# Nanobody variants against a putative pterin-4-alpha-carbinolamine dehydratase

The target was a small protein annotated as a putative pterin-4-alpha-carbinolamine dehydratase. Its site was largely helical, bordered by loop residues near both ends of the chain.

Target sequence: MKLSEENCRPIEKGERPLSGSEVQELSREVPGWAQRNAAIEREFSFKDFSEAMEFVNTVAGLAASEDHHPDISIMYNKVGLRLETHKIGGLSRNDFILAAKIDEMKAH

Starting nanobody (VHH): QLQLVESGGGLVQAGGSMRLSCAASGTISKYIVGWHRQAPGKQRELVAKIIGSFTNYDDSVKGRFTISRDNTKNTVYLQMNSLKVEDTAVYYCAAIFLFGPRKDYWGQGTQVTVSS

Structure prediction before any mutation:
Amino acid sequence: MKLSEENCRPIEKGERPLSGSEVQELSREVPGWAQRNAAIEREFSFKDFSEAMEFVNTVAGLAASEDHHPDISIMYNKVGLRLETHKIGGLSRNDFILAAKIDEMKAH
Amino acid sequence: QLQLVESGGGLVQAGGSMRLSCAASGTISKYIVGWHRQAPGKQRELVAKIIGSFTNYDDSVKGRFTISRDNTKNTVYLQMNSLKVEDTAVYYCAAIFLFGPRKDYWGQGTQVTVSS
Repeated sequence: MKLSEENCRPIEKGERPLSGSEVQELSREVPGWAQRNAAIEREFSFKDFSEAMEFVNTVAGLAASEDHHPDISIMYNKVGLRLETHKIGGLSRNDFILAAKIDEMKAH
Repeated sequence: QLQLVESGGGLVQAGGSMRLSCAASGTISKYIVGWHRQAPGKQRELVAKIIGSFTNYDDSVKGRFTISRDNTKNTVYLQMNSLKVEDTAVYYCAAIFLFGPRKDYWGQGTQVTVSS
């Protein structure tokens, strides 16, 4: 079953972050995302600001529907997304589920 | 439940053109809508997809096929140019909703046959 077919779940206090090996395995399913410390990140480039904002608004709607939200950085036609699970101080399966759904929606 | 109906398939000679239509029973603006194809004895493969203004194509059809959308008709099109015998397949329209629980809807397919 693809990660994009799953849904994010509430994360319990005291739940431990994914292990390094779990992160490595899940990262293979979202190869455009790079691990940066306790997060995964990806930058997307668009034709112009209008397309970048269309993408940002789509991601925002998706994040709201999953109750799991990336950090979003907008630099004209470039959008940086950063996913982590603050409650556990690291990565959870939710971060990878949302990354996979975002990848389904990516442009060109 | 969203319903999808494909149309426009048929027989065409190699080098020819054909346009497929996928008519949806409701608004598709939040759906990823795609065309998939399945040739005899092969697995179904994604050909092209569209969400909003964003499109993506399989390498085998890039430059020959164009996916487009008409939101006023809730319809997605696949314009197929420079058709090859290898493009012969049943073409399926699919709509994927990722907001909340994932929902996938499929049409029944339309046959495209490219003769030499």

The site included a helical stretch from target Glu51 to Glu66, another from Lys101 to Met105, the tail from Lys106 to His108, and the N-terminal Ser4, Glu5 and Asn7. Numbering is sequential along each chain and follows no antibody scheme.

All structures and binding outcomes here were predicted by a model, and none was measured experimentally. Each design was made from, and compared with, the best one so far, called the baseline.

## 1. Ser53→Gln

Ser53, in the nanobody's CDR2, hydrogen-bonded to target Glu54 through both its backbone and its side chain. With glutamine, predicted affinity was lower, and serine stayed. The model could not place this design confidently. A longer side chain may have been unable to reach Glu54 while the backbone also held it.

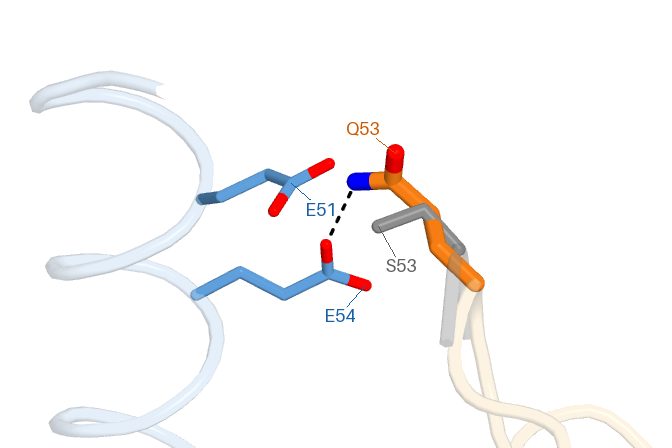
Ser53→Gln near target Glu51 and Glu54, with the old side chain in gray, the new one in orange and target residues in blue. Only one of the repeated predictions is pictured each time, with dashes for its possible hydrogen bonds; the text goes by what most predictions agree on, which may be fewer bonds.

## 2. Arg102→Leu

In CDR3, Arg102 made a hydrogen bond to target Ser4 and lay against Glu5. The design was a poorer predicted binder and was set aside. No reliable arrangement of the complex emerged. Leucine's side chain cannot donate a hydrogen bond, and probably suited this polar, partly acidic patch less well.

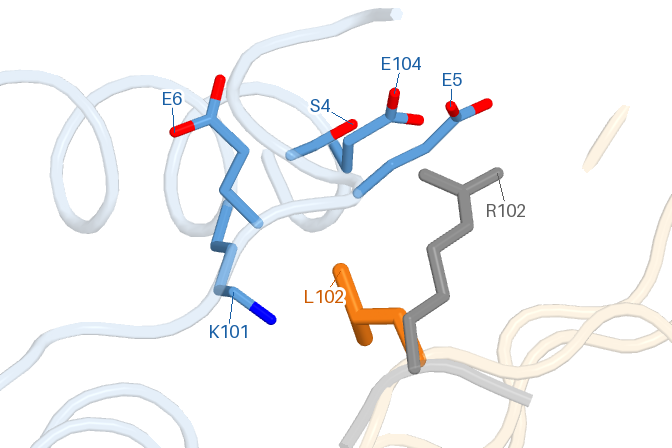
Arg102→Leu, laid onto the baseline pose, with target Ser4, Glu5, Glu6, Lys101 and Glu104.

## 3. Leu98→Glu

Leu98 of CDR3 rested against target Lys101, Glu104 and Met105. The mutation was predicted to be harmful, so the baseline stood. The nanobody's position became uncertain. Although glutamate might have paired with Lys101, partly burying a negative charge beside Glu104 and Met105 likely cost more than that could repay.

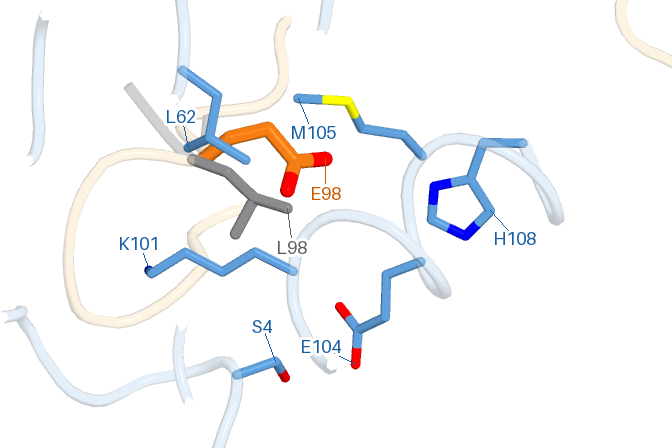
Leu98→Glu among target Leu62, Lys101, Glu104 and Met105.

## 4. Lys49→Arg

Lys49 in CDR2 formed a salt bridge with target Glu104 and a hydrogen bond to that residue's backbone. The modelled interaction got weaker, and lysine was retained. There was no dependable structure from which to read new contacts. Since the charge was conserved, arginine's bulkier tip or different bonding geometry was the likelier problem.

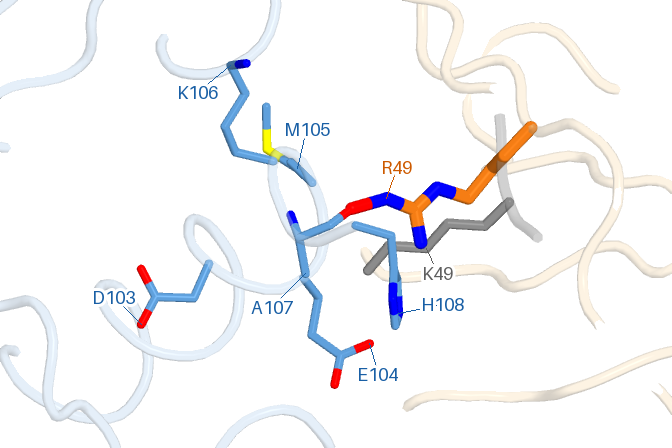
Lys49→Arg beside the target stretch from Asp103 to His108.

## 5. Gly52→Arg/Phe54→Ile

Both mutations fell in CDR2. Gly52 only grazed target Glu54, whereas Phe54 lay across target Phe46, Glu51, Glu54, Phe55 and Ala107. This design was a better predicted binder and became the baseline.

Arg52 hydrogen-bonded to target Thr58, and Ile54 sat against target Phe55 and Lys106. Elsewhere, binder Ile32 gained contact with Met105, and binder Asn56 bonded to the Lys106 backbone. The nanobody gave up the salt bridge from its Lys49 to Glu104, the packing of its Leu98 against Met105, and the backbone bond from its Gly100 to Ser65. A new polar anchor and a smaller hydrophobic residue may have let it settle differently, but neither mutation was tested alone.

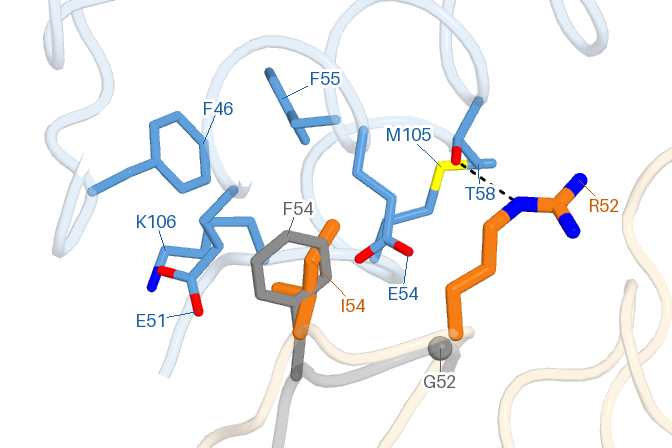
Gly52→Arg/Phe54→Ile with target Phe46, Glu54, Phe55, Thr58 and Lys106.

## 6. Arg52→Lys

The baseline's Arg52 reached from CDR2 to hydrogen-bond with target Thr58. Predicted affinity was much lower with lysine, and arginine remained. The model found no convincing placement. Positive charge alone was apparently insufficient, which suggested a need for the reach or the spread of donors that arginine's guanidinium group offers.

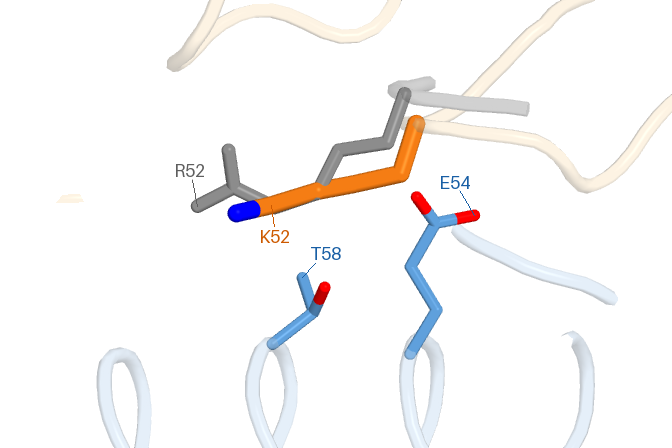
Arg52→Lys, superimposed on the baseline pose, with target Glu54 and Thr58.

## 7. Phe99→Tyr

The ring of CDR3 Phe99 covered target Gly61, Leu62 and Met105. By the model, the tyrosine design was less likely to bind, and it was not kept.

Tyr99 hydrogen-bonded to the backbone of target Thr58 and touched Gly61, Leu62 and Ser65, but no longer Met105. Binder Ile54 also lost contact with target Lys106. Accommodating the hydroxyl seems to have shifted the ring, trading useful hydrophobic packing for a bond of less value.

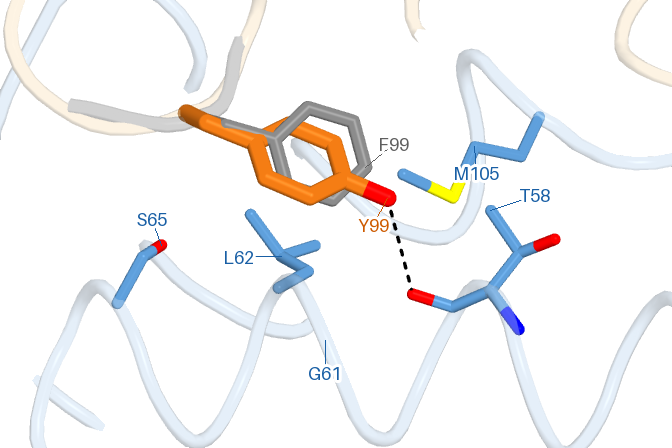
Phe99→Tyr with target Thr58, Gly61, Leu62, Ser65 and Met105.

## 8. Ile32→Pro/Ile54→Leu

Ile32 in CDR1 contacted target Glu104 and Met105, while Ile54 in CDR2 contacted Phe55 and Lys106. The pair was predicted to be very harmful and was dropped. The complex could not be modelled with confidence. Proline may have distorted the backbone, and leucine's different branching may have fitted poorly, but their effects could not be separated.

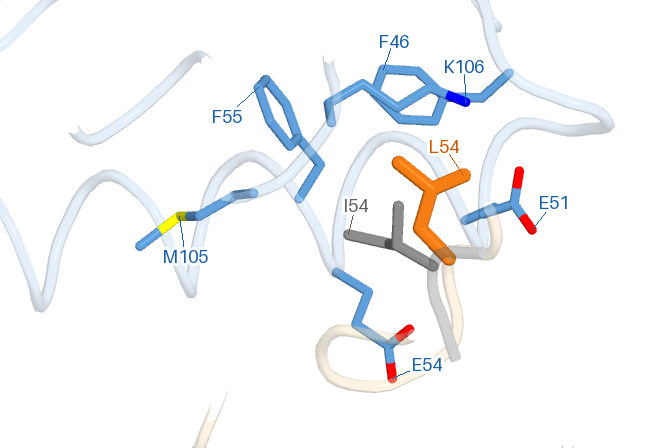
Ile54→Leu, laid onto the baseline pose, near target Phe46, Phe55, Met105 and Lys106.

## 9. Thr55→Ala

In the baseline, Thr55 of CDR2 only brushed target Lys106. Alanine made the design a far poorer predicted binder, so threonine stayed. No trustworthy binding mode was found, and so slight a contact did not explain the loss. Threonine's hydroxyl or branched shape may have supported the conformation of CDR2.

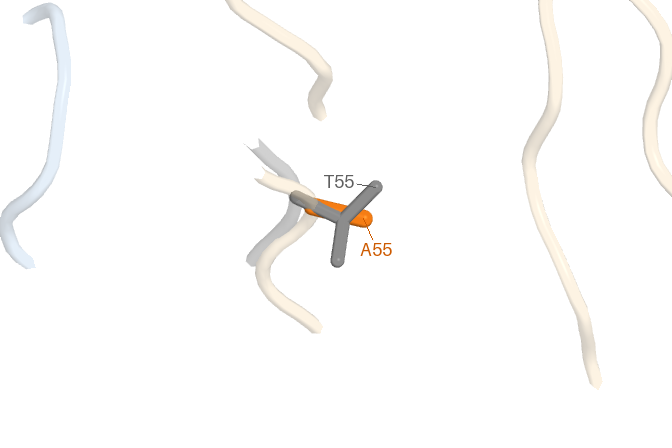
Thr55→Ala, superimposed on the baseline pose, with no target residue close enough to be drawn.

## 10. Ile51→Val

Ile51 in CDR2 made hydrophobic contact with target Met105. The modelled interaction got much weaker, and the baseline was unchanged. The model was unsure where this nanobody sat. Valine is just one carbon smaller, but that may have left a gap against the methionine.

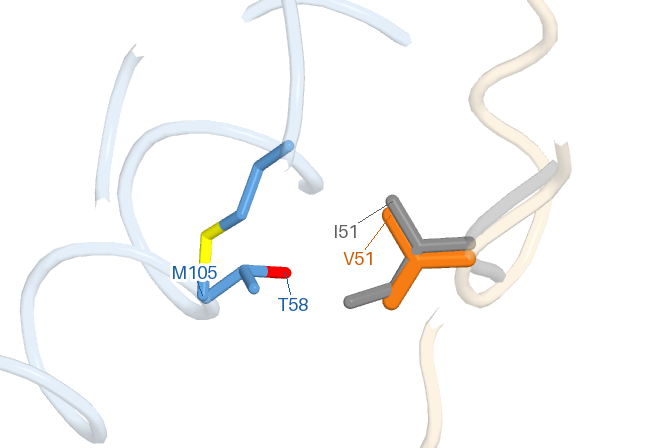
Ile51→Val beside target Thr58 and Met105.

## 11. Ile51→Trp

The same binder isoleucine, lying against target Met105, was exchanged for a large aromatic residue. This design was far less likely to bind, by the model, and was discarded. It too lacked a well-defined placement. Tryptophan probably overfilled the space, and together with valine it pointed to a narrow tolerance for size and shape.

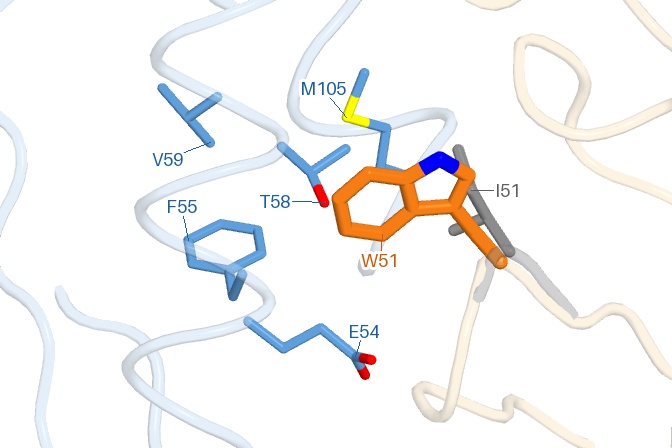
Ile51→Trp, laid onto the baseline pose, with target Phe55, Thr58, Val59 and Met105.

## 12. Asn56→Asp

Asn56 of CDR2 leaned on target Lys106 and hydrogen-bonded to its backbone. Predicted affinity was higher with aspartate, and the mutation was carried forward.

Asp56 engaged the end of the target's tail, bonding to the backbones of Ala107 and His108 and to the His108 side chain, and packing against both residues. Binder Lys49 also gained a bond to the backbone of target Asp103. A carboxylate accepts hydrogen bonds at both oxygens, which plausibly suited this cluster of backbone amides and histidine.

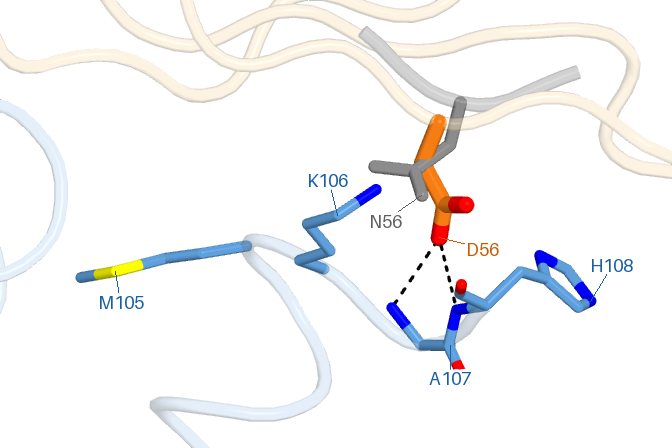
Asn56→Asp with target Met105, Lys106, Ala107 and His108.

## 13. Tyr57→Thr/Gly100→Gln

Tyr57 in CDR2 had marginal contact with target His108, and the backbone of Gly100 in CDR3 bonded to target Asn7. The result was a much poorer predicted binder, and neither mutation was kept.

Thr57 still only skimmed His108. Gln100 lay against target Asn7 and Glu66, hydrogen-bonded to Glu66, and made a backbone bond to Ser65. Binder Leu98 exchanged target Lys101 for Met105, and binder Phe99 picked up Ser65. Binder Arg102 lost its bond to target Ser4, though it also escaped the like charge of Lys2. These mixed changes did not clearly explain the outcome. CDR3 may have needed glycine's backbone freedom, or CDR2 the tyrosine ring.

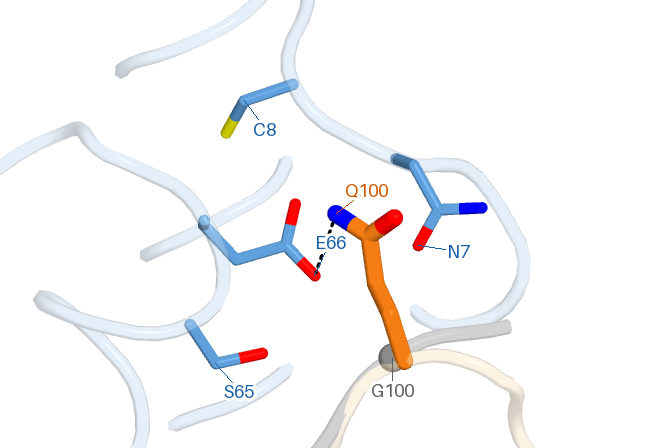
Gly100→Gln near target Asn7, Cys8, Ser65 and Glu66.

## 14. Pro101→Leu

Pro101 in CDR3 made only glancing contact with target Asn7. With leucine, the modelled interaction became far weaker, so proline remained. The model settled on no reliable complex. Proline restricts the backbone, and it may have held the neighboring Gly100 and Arg102 toward the target's N-terminal segment.

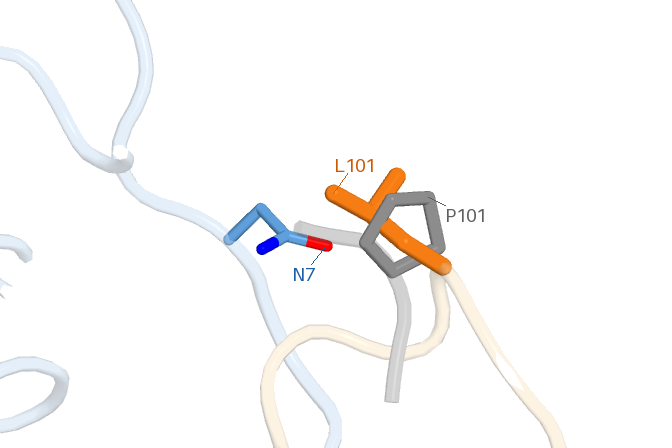
Pro101→Leu, superimposed on the baseline pose, beside target Asn7.

## 15. Ser29→Asp

Ser29 in CDR1 had no consistent contact with the target. The mutation was predicted to be helpful and joined the baseline. Asp29 had no consistent contact either, so the contacts left the gain unexplained. An effect on CDR1 shape or overall charge was possible.

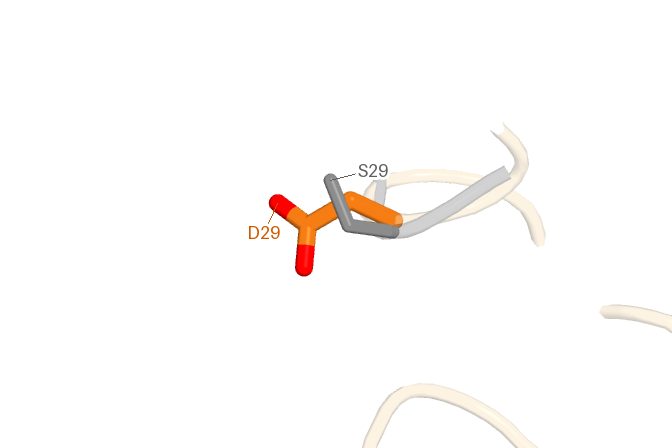
Ser29→Asp, with no target residue near enough to be drawn.

## 16. Tyr31→Ile/Ile54→Leu

Tyr31 in CDR1 made no lasting target contact, while Ile54 in CDR2 rested on target Phe55 and Lys106. Predicted affinity was far lower, and the baseline stood. The binding geometry was too uncertain to interpret. Ile54→Leu also appeared in design 8, making it a shared suspect, but each time it came with a CDR1 mutation that could have been responsible.

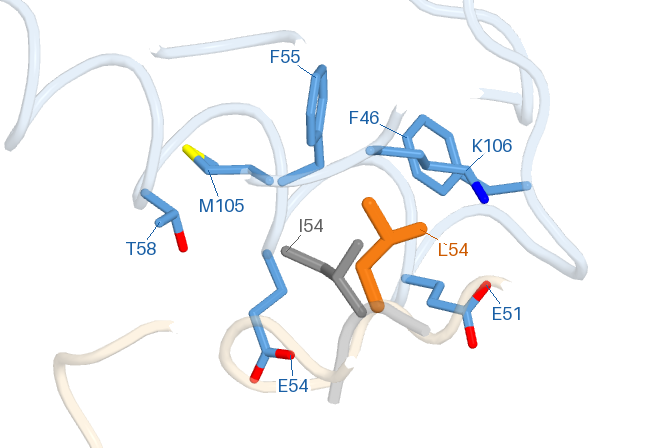
Ile54→Leu, laid onto the baseline pose, with target Phe46, Phe55, Thr58 and Lys106.

## The best design

Design 15 ranked highest, carrying Ser29→Asp/Gly52→Arg/Phe54→Ile/Asn56→Asp. It was a far better predicted binder than the start, and its interface was modelled with confidence.

Final sequence: QLQLVESGGGLVQAGGSMRLSCAASGTIDKYIVGWHRQAPGKQRELVAKIIRSITDYDDSVKGRFTISRDNTKNTVYLQMNSLKVEDTAVYYCAAIFLFGPRKDYWGQGTQVTVSS

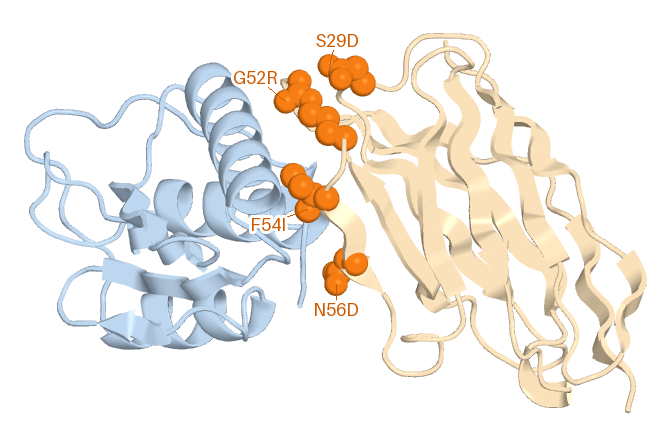
The whole final complex, with the target in pale blue, the nanobody in pale orange and side chains that differ from the start as orange spheres.

## What the target wanted from a binder

The predictions favored closely fitted hydrophobic side chains over the helices. In the final complex, binder Ile32 and Ile51 met target Met105, binder Ile54 met Phe55 and Lys106, binder Leu98 met Lys101 and Glu104, and binder Phe99 covered Gly61 and Leu62.

Around these, they favored specific polar groups, mostly in CDR2: lysine at 49 for the backbone of target Asp103 and Glu104, arginine at 52 for Thr58, serine at 53 for Glu54, and aspartate at 56 for Ala107 and His108. The backbones of binder Thr55 and Tyr57 also bonded to the tail. In CDR3, the Gly100 backbone held target Asn7, while Arg102 bonded to Ser4 and formed a salt bridge with Glu104 despite lying near Lys2. Aspartate was preferred at binder position 29 without a steady contact.

The predictions argued against resizing binder Ile51, making Leu98 acidic, adding a hydroxyl to Phe99, lengthening Ser53 or making Arg102 nonpolar. They also disfavored swapping lysine and arginine at 49 or 52, and treating Thr55 or Pro101 as free to change because their contacts were light. Leucine at 54 and the mutations at 31, 32, 57 and 100 were disfavored only in pairs, so their individual effects remained unknown.